# Designing a minibinder against the small subunit of 3-isopropylmalate dehydratase

The site on the small subunit of bacterial 3-isopropylmalate dehydratase posed a mixed chemical problem. Its helices displayed aromatic and aliphatic side chains among several carboxylates and a lysine, so a binder had to cover a greasy surface while accommodating the charges beside it.

Target sequence: MSAPKLNAAQAQRPNTNNEVPQQAAARVPQFTNLTARCVVLPNQDVDTDQIIPARFLKVTDKLGLGEKLFCDWRYLDDGSPNPDFILNQPEAKGVKVLIAGHNFGCGSSREHAPWALVGWGFQAVISTMFADIFRGNSVKNGLLPIVIEPSAHAALVELRAQNSDLQITIDLKSQTVAWPGQTPMMFPIDPFSRTCLLEGVDELGYLQKFQKQAEAYEAAHA

Starting binder, 65 residues in three helices: MTEREKEFEEFMKLFQEAKERLKRKQKGELSEEEEKELDDMFHDFHEMLESFDPEEFFELYRKFR

Backbone model:
């Protein structure tokens, strides 16, 4: 990874007219396609406090929040790593897809939950249902939430249990997800969210892109 | 005013409203209900923008800017 903070000079030059705000540059991780290993967290109704405990909500460093992902499950009461938790196991190293149980991300609205997942290294979460607020916050932060049918989910979980190196292929342009033994399946995603993920922008970046297109048109026809 | 011209005018109003609400969101001034409304506005904005082909968009933009 190139590790620079974005060049501060780029952030110093706000545009001068009826501009959208330029502070807090509006880029998120881009998603186009992915072939990656996965890990299963079978718990039902995993809520945002379990994903990222409320005591970390004042943290503003999105990538640093990854270290706090599921921390109440990743550690035992004495502070030592919990060897039974899935993310502490060797076969979870480097995975980018989380296969989650039903109703993942329920509870309070928190952008910190997708931030923690992304900061840990996840790019997609597969479930049979997501809480609406979590789904909305995920797409705004570059985490792709994929809903699949319960029978496909069960088959995927079983297949992963038999093969820790199982790879999942996701193509956001075609809106498909696939794995060995399964033909590509369509998954739903709203067109605005899909566009933002494909382009690596949030709401601000989306408006800035439109504004730049309008300004370029005006300059070319002045 | 043609139907397309009315649609473009509504699109430009939606763009301005989205800009203003996003500024308030960045200052922490929106309720959860208002944030959901803003999400819906971006969905509508995107659908409206996608309804214009590029040549049609530039002609209307010239007329209404």
């Amino acid at each position: 990874m190139s590790a620079p903070k974005l060049n501060a000079a780029q952030a110093q030059r706000p545009n001068t007219n009826n501009e959208v705000p330029q502070q807090a540059a509006a880029r998120v991780p881009q998603f186009t396609n992915l072939t990656a290993r996965c890990v299963v967290l079978p718990n039902q109704d995993v809520d945002t406090d379990q994903i990222i405990p409320a005591r970390f909500l004042k943290v503003t460093d999105k990538l640093g929040l990854g270290e706090k992902l599921f921390c109440d499950w990743r550690y035992l009461d004495d502070g030592s790593p919990n060897p039974d938790f899935i993310l502490n196991q060797p076969e979870a190293k480097g995975v980018k897809v989380l296969i989650a149980g039903h109703n993942f991300g329920c509870g309070s609205s928190r952008e910190h939950a997708p931030w923690a997942l992304v900061g840990w290294g996840f790019q997609a979460v597969i479930s049979t249902m997501f809480a609406d607020i979590f789904r909305g916050n995920s797409v705004k932060n570059g985490l792709l939430p994929i809903v699949i049918e319960p029978s496909a989910h069960a088959a995927l979980v079983e297949l992963r249990a038999q093969n820790s190196d199982l790879q999942i292929t996701i193509d956001l342009k075609s809106q498909t997800v696939a794995w060995p033994g399964q033909t590509p399946m369509m998954f739903p995603i709203d067109p605005f969210s899909r566009t933002c993920l494909l382009e690596g922008v949030d709401e601000l970046g989306y408006l800035q892109k439109f504004q730049k297109q309008a300004e370029a048109y005006e300059a070319a026809h002045a | 005013m043609t139907e397309r011209e009315k649609e473009f005018e509504e699109f430009m109003k939606l763009f301005q409203e989205a800009k203003e609400r996003l500024k308030r969101k960045q200052k922490g001034e929106l309720s959860e209900e208002e944030e959901k409304e803003l999400d819906d506005m971006f969905h509508d904005f995107h659908e409206m923008l996608e309804s214009f082909d590029p040549e049609e968009f530039f002609e209307l933009y010239r007329k209404f800017r």

All structures and outcomes here were computed, and none was measured by experiment. Each mutant was made from the best design so far and compared with it.

## 1. M12S, Q26L, F42T, R65E

On this prediction, M12S, Q26L, F42T and R65E together would make binding far weaker. No reliable bound structure emerged. The binder's Phe42 had nestled among target Phe192, Glu203, Tyr206 and Leu207, a space that small, polar threonine could hardly fill. That made F42T the likeliest cause, though it was not isolated.

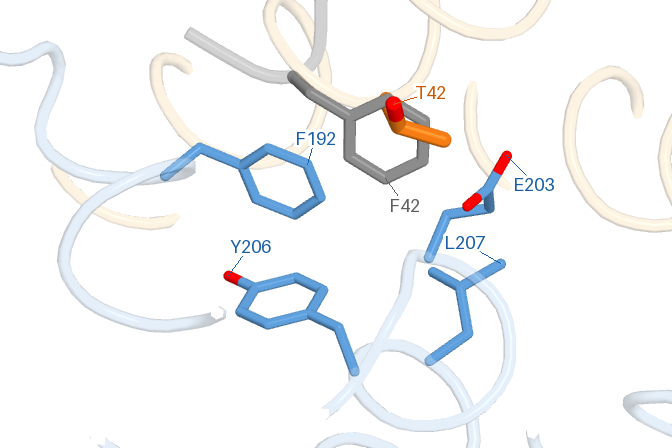
F42T beside target Phe192, Glu203, Tyr206 and Leu207, with the old side chain gray, the new one orange and target residues blue. Each close-up shows one of several predicted models, with close polar atoms joined by dashes; the discussion ignores those that don't recur across predictions.

## 2. F15A, Q26H

Here F15A and Q26H lowered predicted binding. In helix 1, the binder's Phe15 had covered target Leu207 and Phe210, whereas alanine reached only Phe210. Binder His26 found no lasting partner, and Lys19 lost its hydrogen bond to the target's Asn18 backbone. Reduced hydrophobic burial plausibly contributed.

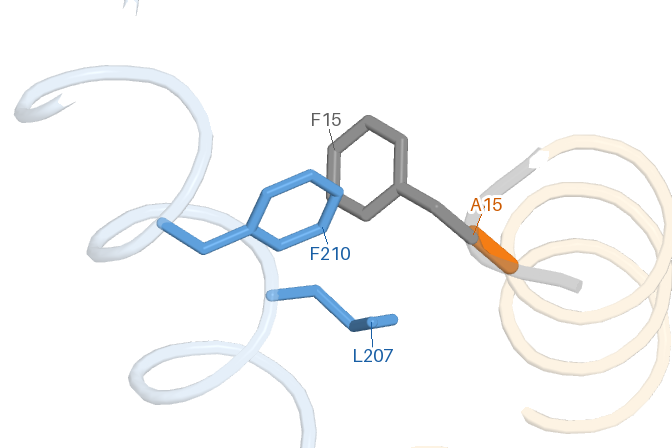
F15A beside target Leu207 and Phe210.

## 3. K25M, F42L, Y61R, R62W

For K25M, F42L, Y61R and R62W, the computed call was far worse. Binder Leu42 stayed hydrophobic but missed target Tyr206, and Met25 gave up lysine's salt bridge to target Glu203. The binder shifted, and a new salt bridge from its Arg61 to target Glu218 evidently did not compensate.

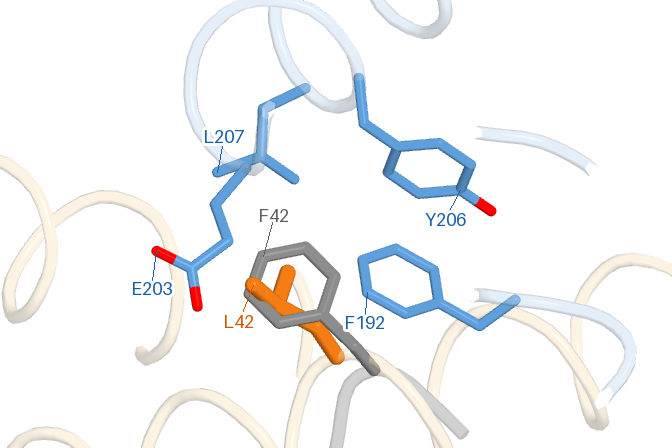
F42L among target Phe192, Glu203, Tyr206 and Leu207.

## 4. Q16E, P54K

Q16E and P54K were predicted to make binding stronger, and both were carried forward. Neither position held a steady target contact before or after, so the contacts did not explain the gain.

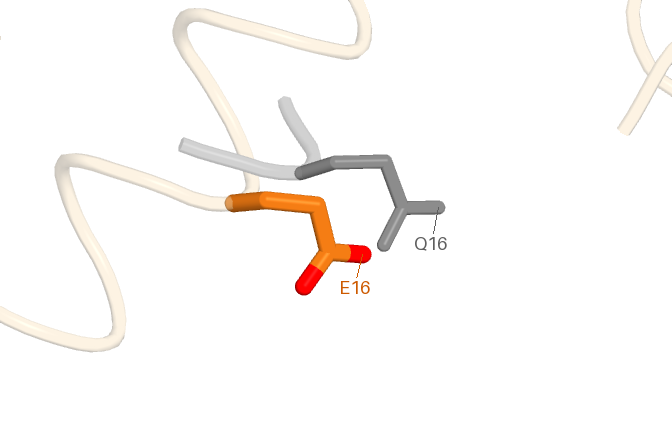
Q16E, with no target residue near enough to be drawn.

## 5. F58I

F58I kept modelled binding steady and was not retained. In helix 3, the binder's Phe58 had rested against target Gln213, Ala214 and Tyr217. Isoleucine kept only Tyr217, suggesting that the ring's wider reach added little.

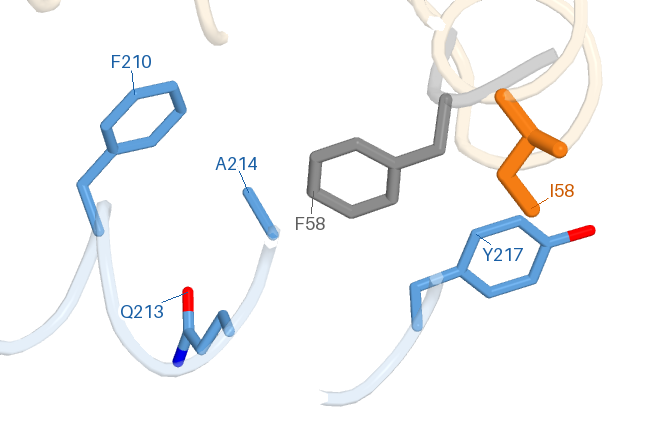
F58I near target Phe210, Gln213, Ala214 and Tyr217.

## 6. F45M, H46Y

The prediction for F45M with H46Y came out worse. In helix 2, the binder's Phe45 had met target Tyr206, Leu207 and Phe210, but methionine kept only Leu207. Binder Tyr46 preserved histidine's packing while hydrogen bonding to target Thr195 instead of Tyr206. Either the lost aromatic contacts or the altered bond could have been responsible.

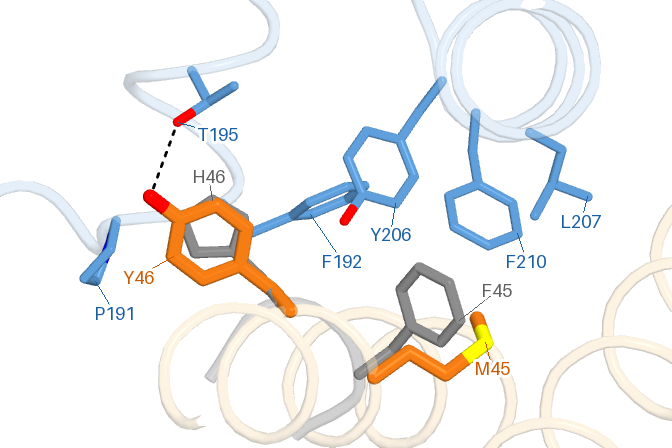
H46Y and F45M with target Pro191, Phe192, Thr195, Tyr206, Leu207 and Phe210.

## 7. K25E, F57W

As modelled, K25E and F57W would make binding weaker. Reversing the charge at binder position 25 replaced a salt bridge to target Glu203 with neighbouring negative charges. The binder moved, and its His43 let go of target Asp190. Since binder Trp57 still met target Phe210, repulsion seemed the likelier cause.

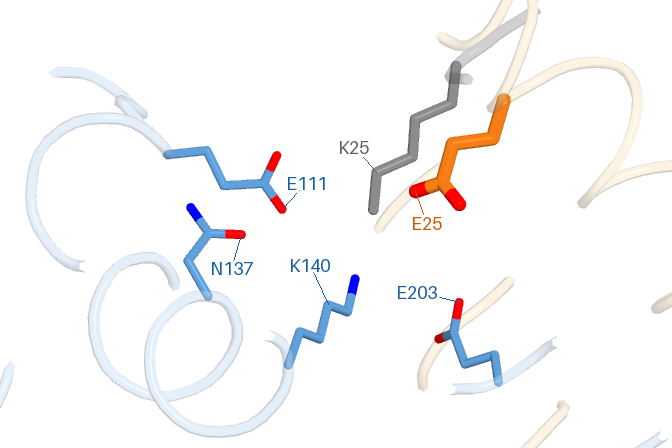
K25E near target Glu111, Asn137, Lys140 and Glu203.

## 8. E5D, K13E, H43K, F58I

Here E5D, K13E, H43K and F58I raised predicted binding, and all four were carried forward. The binder's His43 had hydrogen bonded to target Asp190; lysine, more reliably positive, formed a salt bridge with it. That was a plausible but unisolated source of the gain. Binder Ile58 lay against target Tyr217 and His221, while positions 5 and 13 stayed out of contact.

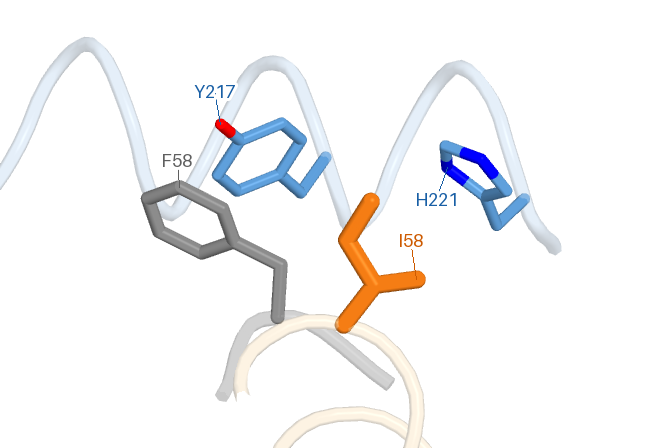
F58I beside target Tyr217 and His221, with the old binder laid onto the new pose.

## 9. D44E

For D44E, the computed call was no real difference, so the binder kept Asp44. Neither acid engaged the target from this helix 2 position, which presumably left the extra length with nothing to do.

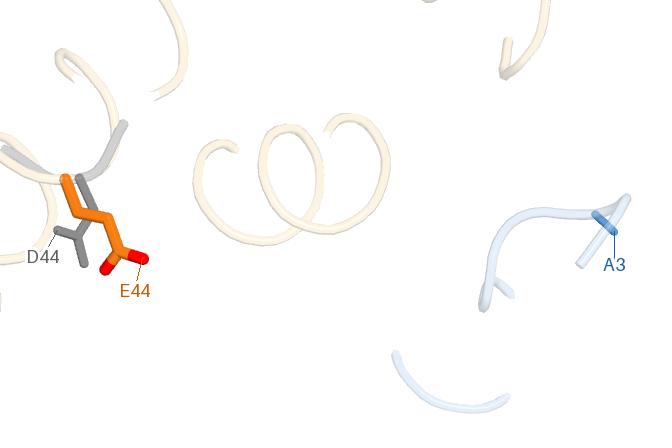
D44E with target Ala3.

## 10. E13K, K54P

On this prediction, restoring two starting residues through E13K and K54P would leave binding about the same, and neither was adopted. Binder position 13 remained out of contact. Lys54 had by now settled against target Tyr217, and proline did likewise, suggesting that this contact needed no charge.

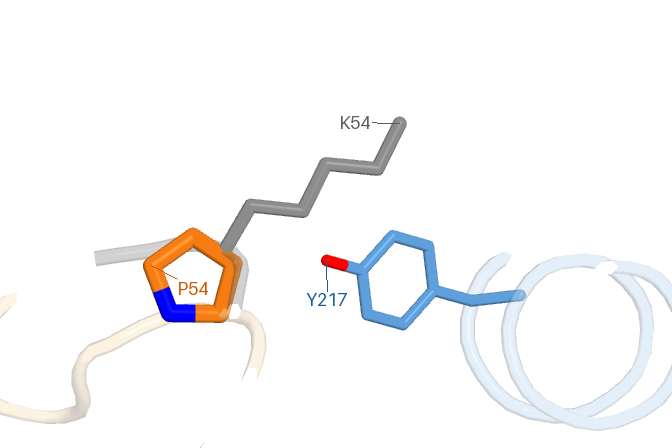
K54P beside target Tyr217.

## 11. F11V, E16R, K23Y, K54N

Together F11V, E16R, K23Y and K54N lowered modelled binding. The binder's shorter Val11 no longer reached target Phe210, its Asn54 left target Tyr217, and its Arg16 found no partner. In the shifted complex, binder Tyr23 met target Arg13 and Pro14, and binder Met12 reached Phe210, apparently without making up for the lost packing.

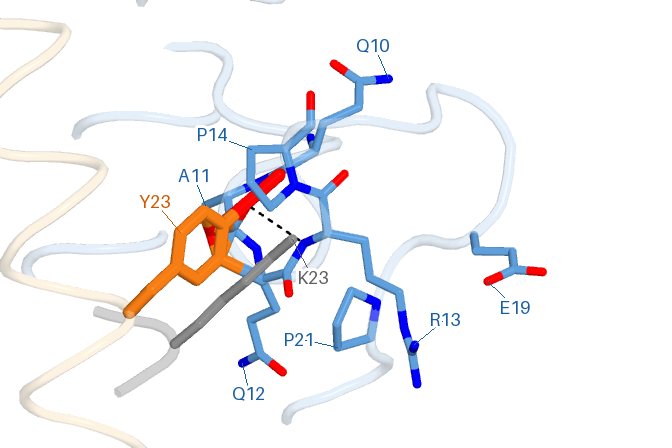
K23Y near target Gln10 through Pro14, Glu19 and Pro21.

## 12. E16Q, D44N

E16Q with D44N drew a prediction of little difference and was not kept. Both mutations exchanged an acid for its amide at positions lacking steady target contact, so those charges appeared dispensable.

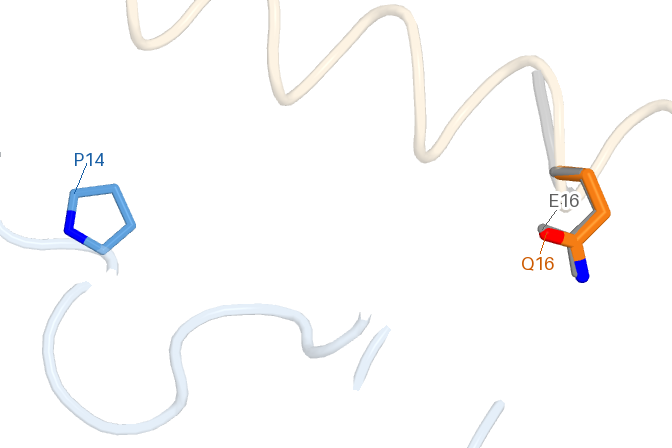
E16Q with target Pro14.

## 13. D39S, F42H, K43R, D44A

D39S, F42H, K43R and D44A were expected to make binding far weaker. The binder could no longer be placed with confidence. Serine removed the charge that had paired binder Asp39 with target Lys140, and histidine put a polar ring in the largely hydrophobic seat of binder Phe42. Either could have been costly, whereas Arg43 at least kept a charge suited to target Asp190.

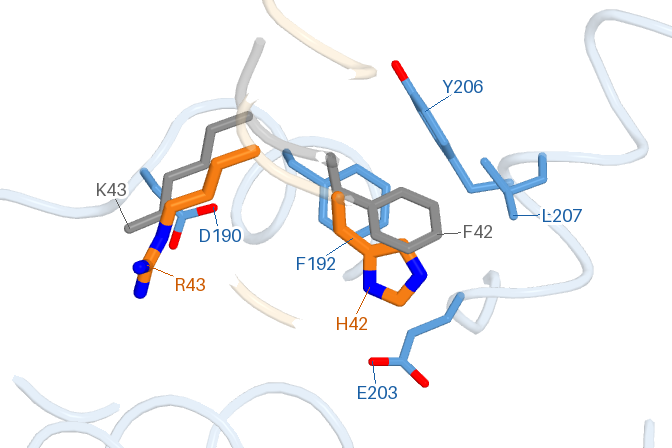
F42H and K43R with target Asp190, Phe192, Glu203, Tyr206 and Leu207.

## 14. L14F, L22N, K54V, R65Q

Here L14F, L22N, K54V and R65Q sharply lowered predicted binding. The binder's Leu22 had leaned on target Glu203 and Leu204; asparagine instead met Leu207, a poor partner for an amide. Binder Gln65 lost arginine's salt bridge to target Glu218, Val54 only grazed target Tyr217, and binder Phe14 made no lasting contact. Several losses may have added up.

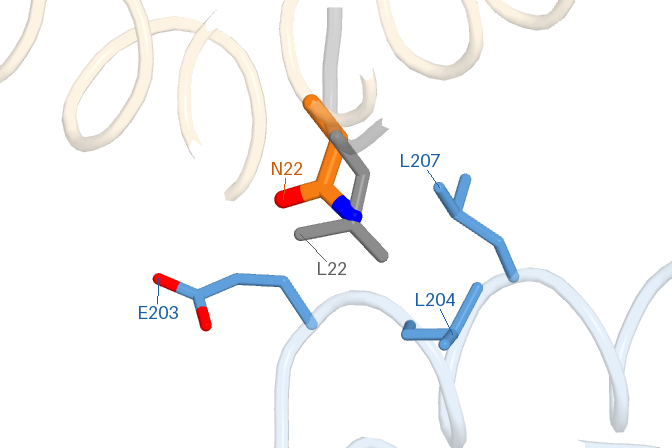
L22N beside target Glu203, Leu204 and Leu207.

## 15. E16D, D44L

For E16D and D44L, the modelled call was about the same, and the best design so far stood. Neither position engaged the target before or after, which probably explained why even a hydrophobic replacement for binder Asp44 was tolerated.

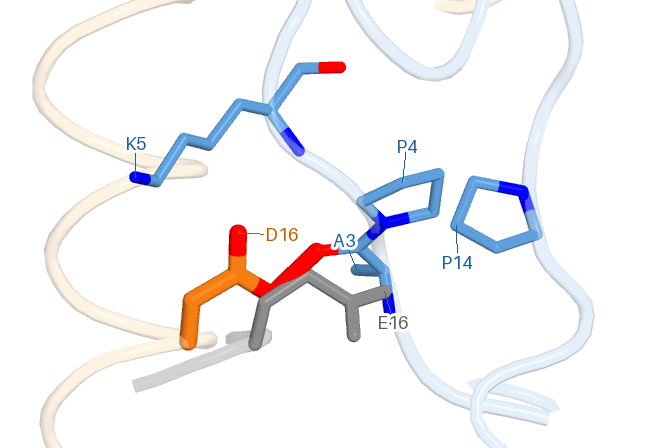
E16D with target Ala3, Pro4, Lys5 and Pro14.

## 16. E17F, K36H, D44V, Y61K

On this prediction, E17F, K36H, D44V and Y61K would make binding weaker. Binder Lys61 gained a salt bridge to target Glu218 but lost tyrosine's contact with Ala214. The binder shifted and its Arg65 lost its own bridge to Glu218, so one ion pair may simply have displaced another. Binder His36 touched target Ile133 as lysine had, and positions 17 and 44 stayed clear.

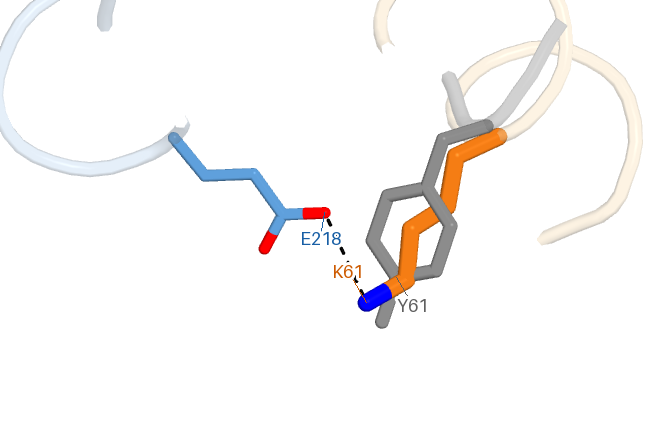
Y61K beside target Glu218, with the old binder laid onto the new pose.

## 17. Q26L

Q26L raised computed binding and was carried forward. The binder's Gln26 had only brushed target Pro21, Gln23 and Leu204, whereas leucine settled against Pro21, whose nonpolar ring probably suited it. Further along helix 1, binder Glu16, Lys19 and Lys23 gained contacts with target Asn18. In mutant 1, the accompanying mutations had presumably masked any such benefit.

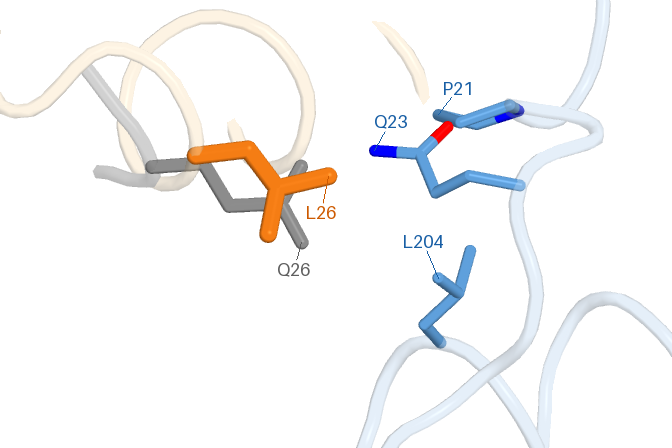
Q26L beside target Pro21, Gln23 and Leu204.

## 18. F64L

For F64L, the predicted call was no real difference, and it was not kept. Neither side chain engaged the target from helix 3. A backbone hydrogen bond between binder Glu16 and target Asn18 disappeared without evident cost.

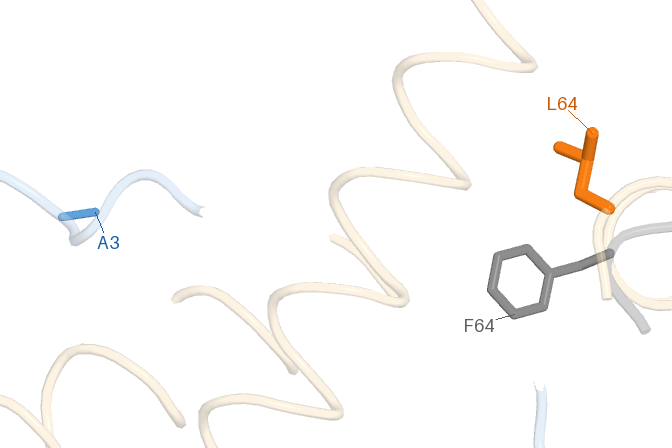
F64L with target Ala3.

## The best design and what the predictions favored

Mutant 17 was the best overall, with a confidently modelled interface and far better predicted binding than the start. It carried E5D, K13E, Q16E, Q26L, H43K, P54K and F58I.

Final sequence: MTERDKEFEEFMELFEEAKERLKRKLKGELSEEEEKELDDMFKDFHEMLESFDKEEFIELYRKFR

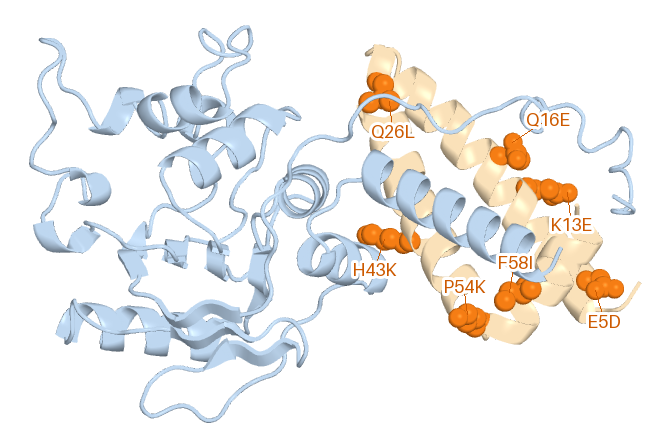
The final complex, with the target pale blue, the binder pale orange and side chains that differ from the start as orange spheres.

The predictions favored an aromatic core: binder Phe42 among target Phe192, Tyr206 and Leu207, and binder Phe11, Phe15, Phe45 and Phe57, with Leu49, around target Phe210. Binder His46 added hydrogen bonds to target Thr195 and Tyr206. At the margins, they favored leucine at binder positions 22 and 26, against target Leu204 and Pro21 respectively, and Tyr61 against target Ala214. Binder position 58 accepted phenylalanine or isoleucine, while 16 and 44 tolerated several residues.

Around that core, the predictions favored complementary charges: binder Lys25 by target Glu203, binder Asp39 by target Lys140, and binder Arg65 by target Glu218. Binder Lys43 stayed against target Asp190, although its salt bridge was absent from the final model.

The changes to avoid were inferred from mutants carrying several mutations. Every mutant that replaced binder Phe42 was predicted to be far worse. The predictions also disfavored shrinking the other core aromatics, making position 22 polar, placing an acid at 25, and trading Tyr61 for a basic residue, even when that bought a salt bridge.